The target is the J domain of the co-chaperone HscB from Xenorhabdus nematophila.

Target sequence: DYFTLFGLPARYALDRELLATRYQELQRQFHPDRFANQPEREKTLALQQATTINTGYQTLKHPLKRAEYMLSQ

Starting antibody Fv (heavy chain H: and light chain L:, each numbered sequentially): VH: QVQLVQSGAEVKKPGASVKVSCKAFGYTFTFAFAHWVRQAPGQGLEWVGWIFLVTGITRYAQKFQGRVTMTRDTSISTAYMELSRLRSDDTAVYYCARTSIGNRNALYSWGQGTMVTVSS VL: DIQMTQSPSSVSASVGDRVTIACQASQYIKNGLNWYQQRPGKAPQLLIYAASKLQSGVPSRFSGSGSGTDFTLTINSLQPEDFATYYCQQDYGSAYTFGGGTKLEIK

A model of the two together, with the target as the first chain:
């Protein structure tokens, strides 16, 4: 789930600065430029991972989206 | 801090495979990148690749593409590196290491190393 | 891949001396450079990250400087426990690469 992805406890109250810091770290690691010399399989997986990181961040950073996500679990 | 303990020394023949393990003790296992770095006797350090422990996505140094596979088992806090089609120049100490959340990509914690000897 | 050239390959110095180790990247790496100490028979240990930031627990006699392509590790007032090999490593490019190492021998 998104809390596990960012290494956060699965609670509505979260540290937004820590979330943002961890998002930035993950985005740097999965940036397409860092996979330019990798085979197509790894590039595809990295792109999918970057998409999941973006969606997870947008979901957790927004209070209403976070609440809806937690209820759907 | 995270303590990394690696599996024991291995002796292999050319053409065989080796799988080295790296068990983490301490805090959170999964929100990290586990790296593998090797050092041939009397030589410097050479990066092999990393695995993102949350999702298992990997990135390998080009030299090892097609021969290395990195995996993890989150239920036992263990990362693995398997190297196939071994050659004598794969003889080295293999280290696992982890990045820290505040240190960008720096390798802040290292295992004790695993000697892999490849001889005919 | 970004190649890292370390110099000198070895150095002999006395306790109390100031030692400087250089590391040069083949391409711009901003501040994406780390320094490690490896004592004989031991795993490497992180000293400096982001070119100049001291890792927790590392003595203040260690310092790092530089950005772009040219980087320096400095050890002020060398101690007997500083006998080791030192490696620079860049984390800016798609593959991590290490310098060839500098062996520091204490006389």
């Amino acid at each position: 789930d998104y809390f596990t992805l960012f290494g956060l406890p699965a609670r509505y109250a979260l540290d937004r600065e820590l979330l943002a810091t961890r998002y930035q770290e993950l985005q740097r690691q999965f940036h397409p430029d860092r996979f330019a010399n990798q085979p197509e399989r790894e590039k595809t997986l990295a792109l999918q991972q970057a998409t999941t990181i973006n969606t997870g961040y947008q979901t957790l950073k927004h209070p209403l989206k976070r609440a809806e996500y937690m209820l759907s679990q | 801090q995270v303590q990394l303990v690696q599996s024991g020394a291995e002796v292999k023949k050319p053409g065989a495979s080796v799988k080295v393990s790296c068990k983490a003790f301490g805090y959170t296992f999964t929100f990290a990148f586990a790296h593998w770095v090797r050092q041939a006797p009397g030589q410097g350090l050479e990066w092999v690749g990393w695995i993102f422990l949350v999702t298992g996505i990997t990135r390998y140094a080009q030299k090892f593409q097609g021969r290395v596979t990195m995996t993890r088992d989150t239920s036992i806090s263990t990362a693995y590196m398997e190297l196939s089609r071994l050659r004598s120049d794969d003889t080295a100490v293999y280290y696992c290491a982890r990045t820290s959340i505040g240190n960008r990509n720096a390798l802040y914690s290292w295992g004790q190393g695993t000697m892999v000897t490849v001889s005919s | 891949d970004i190649q890292m050239t370390q110099s000198p390959s070895s150095v002999s110095a006395s306790v109390g001396d100031r030692v400087t180790i250089a590391c040069q990247a083949s391409q711009y790496i901003k501040n994406g450079l780390n320094w490690y100490q490896q004592r004989p028979g031991k795993a490497p240990q992180l000293l400096i990250y982001a070119a100049s930031k001291l890792q927790s627990g590392v003595p203040s006699r260690f310092s790092g400087s530089g950005s772009g392509t040219d980087f320096t590790l400095t050890i002020n007032s060398l101690q007997p426990e500083d006998f080791a090999t030192y490696y620079c490593q860049q984390d800016y490019g798609s593959a991590y690469t290490f310098g060839g190492g500098t062996k520091l021998e204490i006389k």

All structures and binding effects here are model predictions, and experiments might show something different.

## Mutant 1: H:T58K

Q: H:T58, in CDR-H2, only grazes target F35 and E42. True or false: H:T58K makes the antibody a weaker predicted binder.

A: False; predicted binding barely shifts. Lysine grazes the same pair, suggesting that this side chain contributes little, though a few contacts appear elsewhere. The starting design remains the reference, which changes only when a mutant outperforms it.

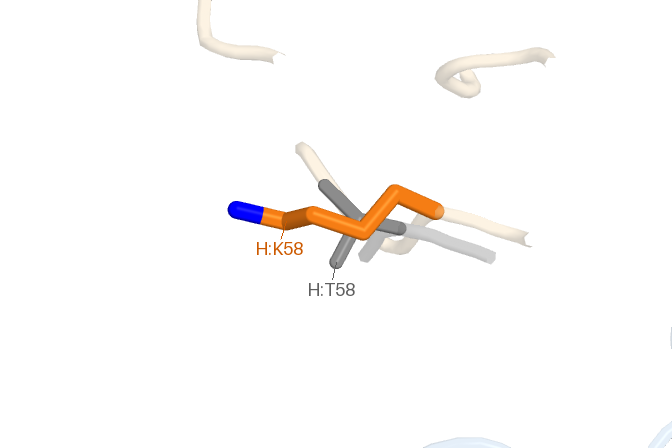
H:T58K, with the old side chain gray and the new one orange; target residues, blue in close-ups, are too distant to appear here. Here and below, any dashes link polar atoms that lie close in one sampled model; the text counts only contacts that most of the models share.

## Mutant 2: H:F52W

Q: H:F52, in CDR-H2, rests against target L26 and F30. What would you expect from H:F52W?

A: Expect weaker binding, according to the prediction. The mutant has no reliable pose, so its contacts are unknown. Tryptophan may be too bulky for the space phenylalanine fills.

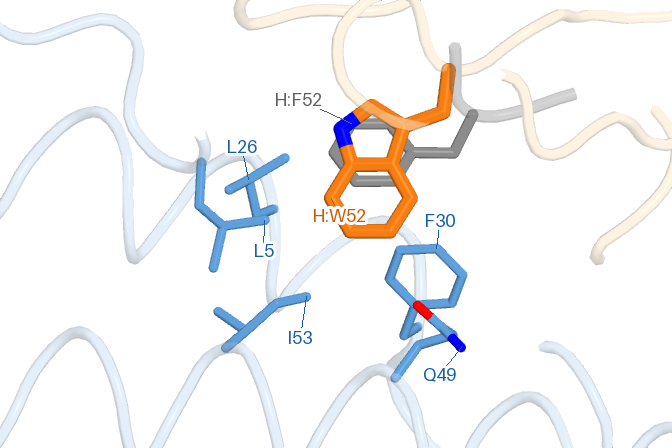
H:F52W with target L5, L26, F30, Q49 and I53.

## Mutant 3: L:G32Y

Q: L:G32, in CDR-L1, makes no consistent contact with the target. What does L:G32Y do to binding?

A: It enhances predicted binding, and L:G32Y joins the reference. Tyrosine lies against target R28, and L:D91 gains a backbone hydrogen bond with that arginine. Elsewhere, H:R59 gains a hydrogen bond to target N37 and loses a close like-charge encounter with R34, while H:F31 loses target L5. The ring probably helps by offering arginine a broad surface that glycine lacks.

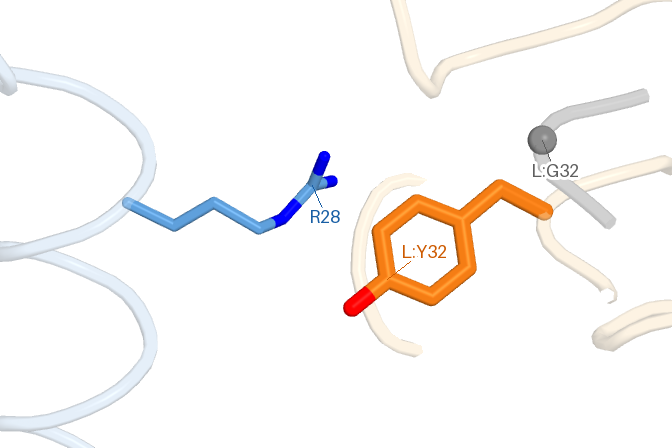
L:G32Y with target R28.

## Mutant 4: H:F52V

Q: If H:F52V replaces the ring touching target L26 and F30, does the antibody hold on more firmly?

A: No, it is predicted to hold far less firmly, and no dependable pose emerges. Valine is hydrophobic but probably too short to cover this patch.

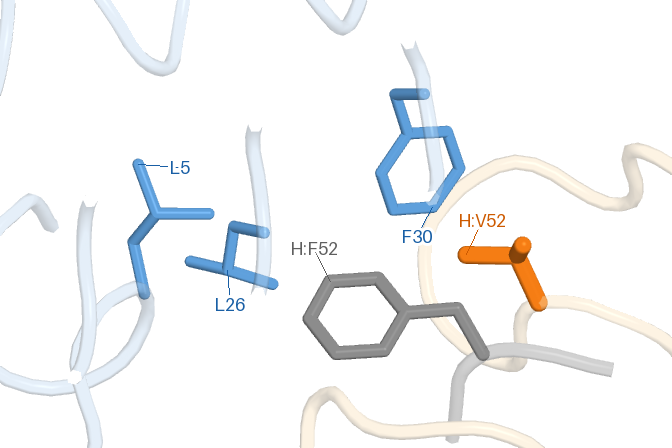
H:F52V with target L5, L26 and F30.

## Mutant 5: H:R59L

Q: H:R59, in CDR-H2, lies against target R34, F35 and Q38, and hydrogen-bonds to N37 and the R34 backbone. Does H:R59L strengthen or weaken the complex?

A: It strengthens the modelled complex and is carried forward. Leucine gives up those hydrogen bonds but keeps the packing, and H:I57 now reaches target F35. A nonpolar side chain may suit a site beside phenylalanine and positively charged arginine better than another arginine does.

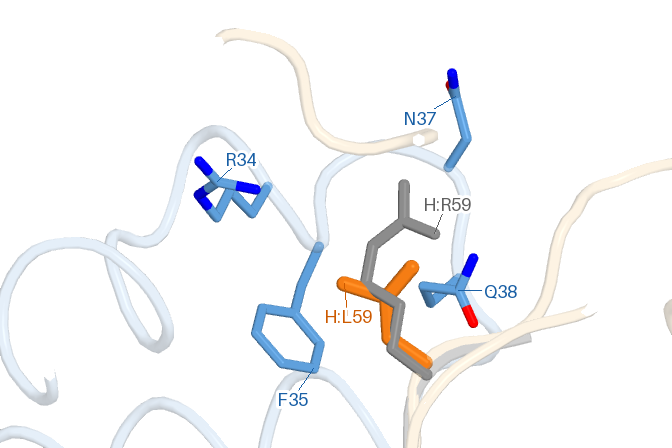
H:R59L with target R34, F35, N37 and Q38.

## Mutant 6: H:I57V and L:Y96L

Q: H:I57, in CDR-H2, touches target F30, F35, L45 and Q49, while L:Y96, in CDR-L3, hydrogen-bonds to target Q29. True or false: H:I57V with L:Y96L makes a weaker binder.

A: True, predicted binding weakens. Valine no longer reaches target F35 or L45, and leucine loses the Q29 bond, merely brushing R34. A backbone hydrogen bond between L:Y92 and target R34 also goes. Either mutation, or both, could be responsible.

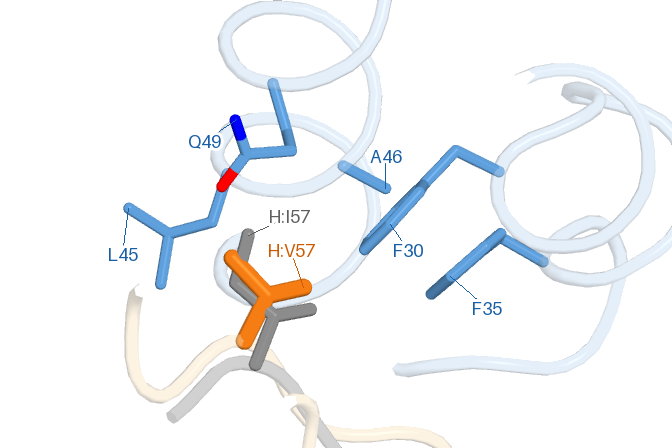
H:I57V with target F30, F35, L45, A46 and Q49.

## Mutant 7: L:G93L

Q: L:G93, in CDR-L3, makes a backbone hydrogen bond with target R34. What would you expect from L:G93L?

A: Expect roughly unchanged binding. Leucine loses that bond and only skims target D33 and R34. Contacts elsewhere come and go, perhaps cancelling out: H:W50 gains target Q29, for instance, while H:I57 loses F35. The reference keeps glycine.

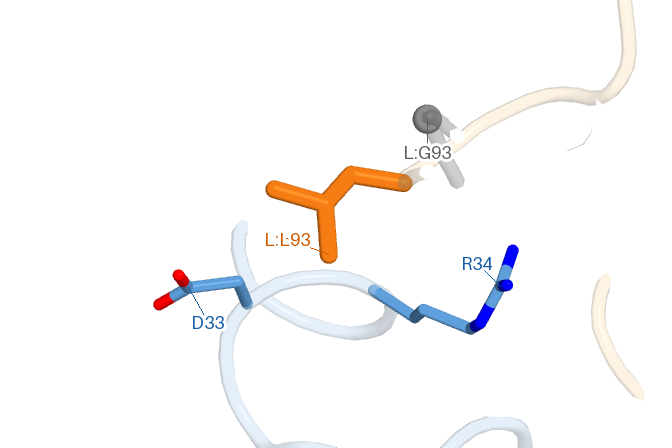
L:G93L with target D33 and R34.

## Mutant 8: H:F31E and H:Y108D

Q: H:F31, in CDR-H1, leans on target F6 and R22, while H:Y108, in CDR-H3, has no lasting target contact. What do H:F31E and H:Y108D together do to binding?

A: They enhance predicted binding, and both enter the reference. H:E31 touches target G7 and makes a backbone hydrogen bond with R22, while H:D108 still lacks a steady partner. In CDR-H3, H:G102, H:N103 and H:R104 gain backbone hydrogen bonds with target E25. Glutamate may suit the nearby arginine, or the loop may settle better, but neither mutation can be credited alone.

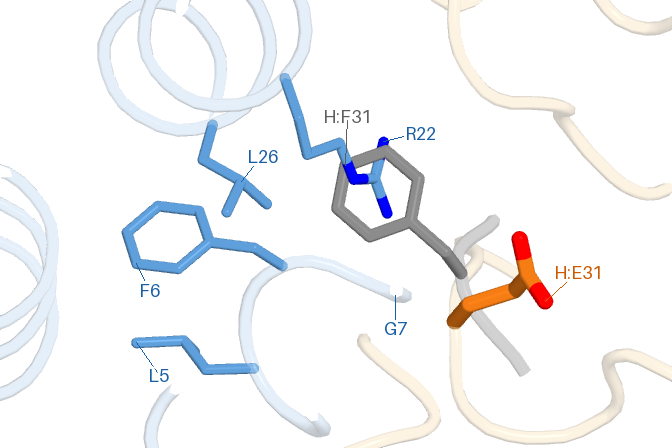
H:F31E with target L5, F6, G7, R22 and L26.

## Mutant 9: H:I57K

Q: H:I57 nestles among target F30, F35, L45 and Q49. Would the antibody hold on more firmly with H:I57K?

A: No, its predicted grip is far weaker. Lysine keeps all those contacts except F35, so the likely cost is placing a charge in largely hydrophobic surroundings.

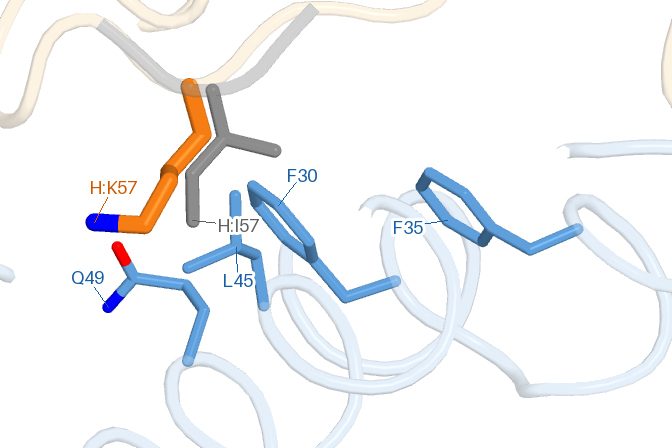
H:I57K with target F30, F35, L45 and Q49.

## Mutant 10: H:W50L

Q: H:W50, in CDR-H2, spans target Q29, F30 and F35. Does H:W50L strengthen or weaken the complex?

A: It greatly weakens the predicted complex, and the antibody cannot be placed with confidence. Leucine presumably cannot replace the wide surface that tryptophan presents to the two phenylalanines.

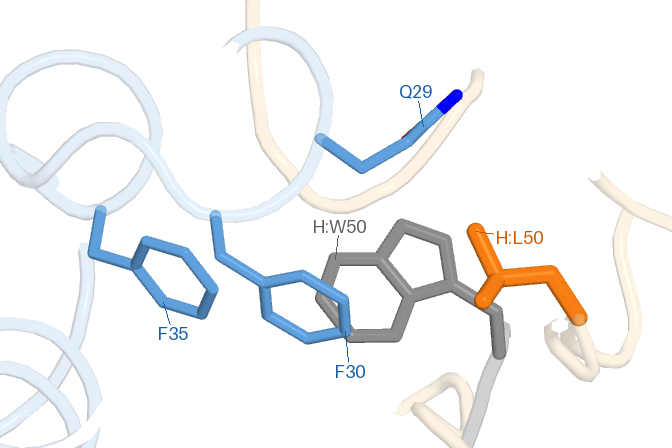
H:W50L with target Q29, F30 and F35.

## Mutant 11: H:L59T

Q: H:L59 sits against target R34, F35 and Q38. True or false: H:L59T makes a weaker binder.

A: True, and the predicted loss is large. Threonine retains only Q38, and the bonds from H:G102, H:N103 and H:R104 to target E25 disappear, although others form elsewhere. Arginine and leucine both reach R34 and F35, so threonine is probably too short.

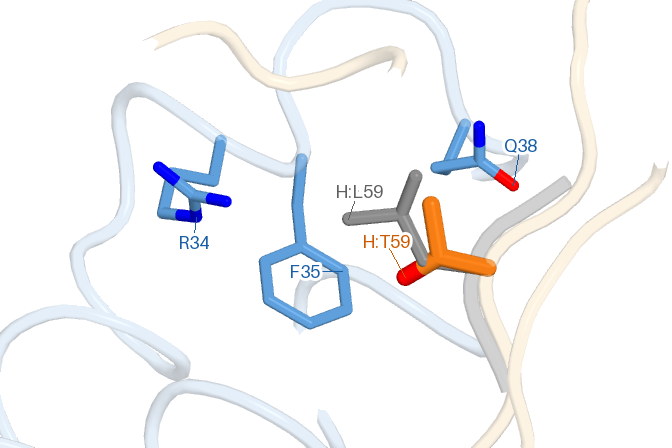
H:L59T with target R34, F35 and Q38.

## Mutant 12: L:D91S

Q: L:D91, in CDR-L3, forms a salt bridge with target R28 and backbone hydrogen bonds with R28 and R34. What would you expect from L:D91S?

A: Expect much weaker binding. Serine only brushes R34, and CDR-H3 loses backbone bonds with target E25. New links, including a salt bridge from H:R104 to E25, apparently do not compensate. The negative charge facing R28 probably matters.

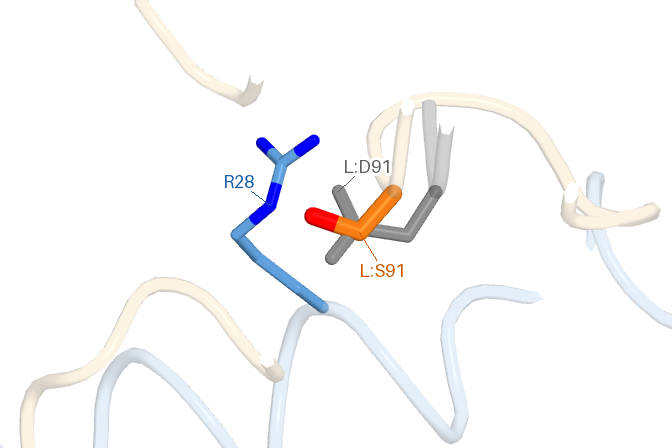
L:D91S with target R28.

## Mutant 13: H:W50T

Q: H:W50 covers target Q29, F30 and F35. What does H:W50T do to binding?

A: It severely impairs predicted binding, leaving no trustworthy pose to inspect. Small, polar threonine probably leaves much of the aromatic patch uncovered.

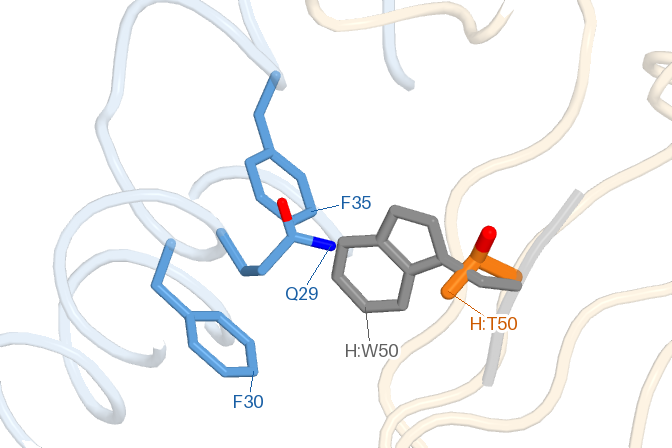
H:W50T laid onto the earlier design's pose, with target Q29, F30 and F35.

## Mutant 14: H:F33V and H:T55Q

Q: H:F33, in CDR-H1, presses on target L26, Q29 and F30, while H:T55, in CDR-H2, hydrogen-bonds to target Q49. Would H:F33V with H:T55Q give a firmer hold?

A: No, the computed hold is far weaker. Valine only grazes Q29, glutamine touches Q49 without the hydrogen bond, and CDR-H3 loses some contact with target L18 and E25. The missing ring is a plausible cause, but the two mutations are not tested separately.

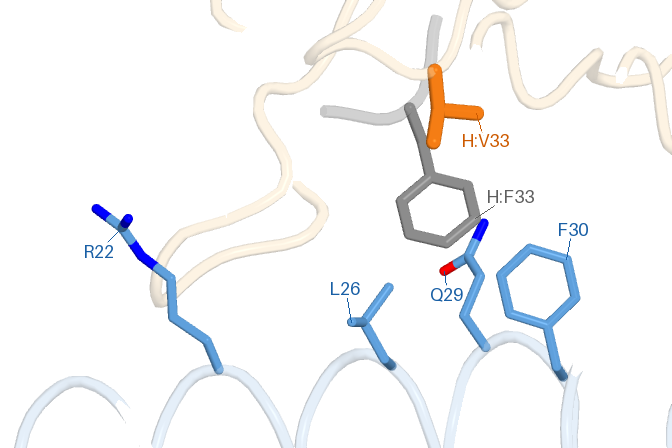
H:F33V with target R22, L26, Q29 and F30.

## Mutant 15: H:W50Y

Q: H:W50Y changes the aromatic residue lying against target Q29, F30 and F35. Does it strengthen or weaken the complex?

A: It sharply weakens the modelled complex. Tyrosine hydrogen-bonds to Q29 but loses the packing against both phenylalanines, and several CDR-H3 bonds with target E25 vanish. Together with leucine and threonine, this suggests that the site needs tryptophan's large double ring.

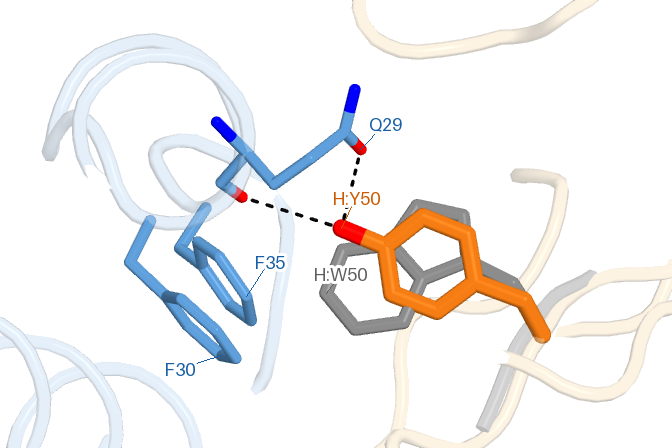
H:W50Y with target Q29, F30 and F35.

## Mutant 16: H:F52I and L:G93Y

Q: H:F52 now contacts target L5, L26, F30 and Q49, and L:G93 has its backbone bond with target R34. True or false: H:F52I with L:G93Y makes a weaker binder.

A: True, predicted binding falls steeply. The pose is too uncertain for contacts to explain why. The result fits the other losses at H:F52, though the new tyrosine may contribute too.

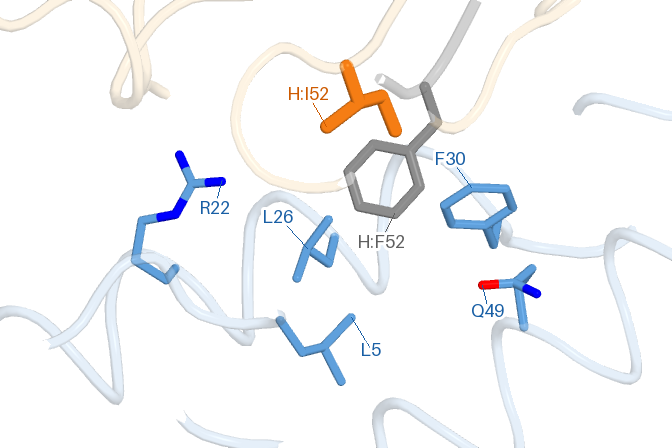
H:F52I with target L5, R22, L26, F30 and Q49.

## Mutant 17: L:Y92Q

Q: L:Y92, in CDR-L3, has only glancing contact with target R28 and R34. What would you expect from L:Y92Q?

A: Expect about the same binding. Glutamine skims the same arginines, and H:V54 picks up target L5. The tyrosine ring appears to contribute little, and the reference stays as it is.

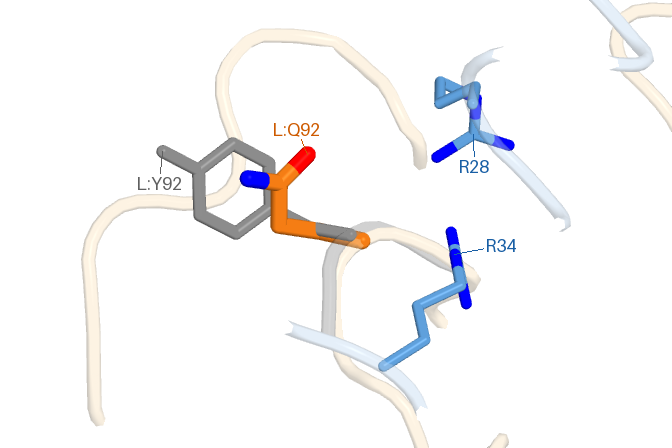
L:Y92Q with target R28 and R34.

## What the target favors

The best design carries L:G32Y, H:R59L, H:F31E and H:Y108D. It is predicted to bind far better than the start, with a confidently modelled interface.

Its sequence: VH: QVQLVQSGAEVKKPGASVKVSCKAFGYTFTEAFAHWVRQAPGQGLEWVGWIFLVTGITLYAQKFQGRVTMTRDTSISTAYMELSRLRSDDTAVYYCARTSIGNRNALDSWGQGTMVTVSS VL: DIQMTQSPSSVSASVGDRVTIACQASQYIKNYLNWYQQRPGKAPQLLIYAASKLQSGVPSRFSGSGSGTDFTLTINSLQPEDFATYYCQQDYGSAYTFGGGTKLEIK

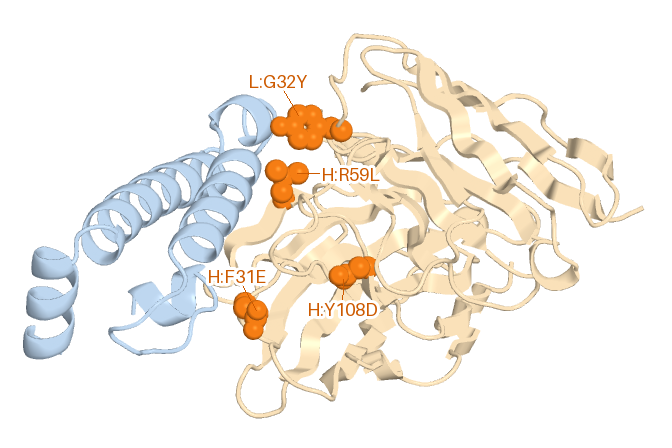
The final complex, with the target pale blue, the antibody pale orange and side chains that differ from the start as orange spheres.

The predictions favor a closely fitted hydrophobic surface over target L26, F30, F35 and L45. That means tryptophan at H:50, phenylalanine at H:52, isoleucine at H:57 and leucine at H:59. Phenylalanine at H:33 probably belongs with them, though it is only changed as part of a pair.

Around this core, they favor meeting target R28 with a tyrosine ring at L:32 and an aspartate at L:91. The best model also has hydrogen bonds from CDR-H3 to target E25, from H:T55 to target Q49 and from L:Y96 to target Q29. The acidic residues at H:31 and H:108 are supported only in combination.

The single mutations tried at H:58, L:92 and L:93 make little predicted difference. What the predictions disfavor is shrinking the core side chains, enlarging H:52 to tryptophan, putting a positive charge at H:57 or removing the negative charge at L:91.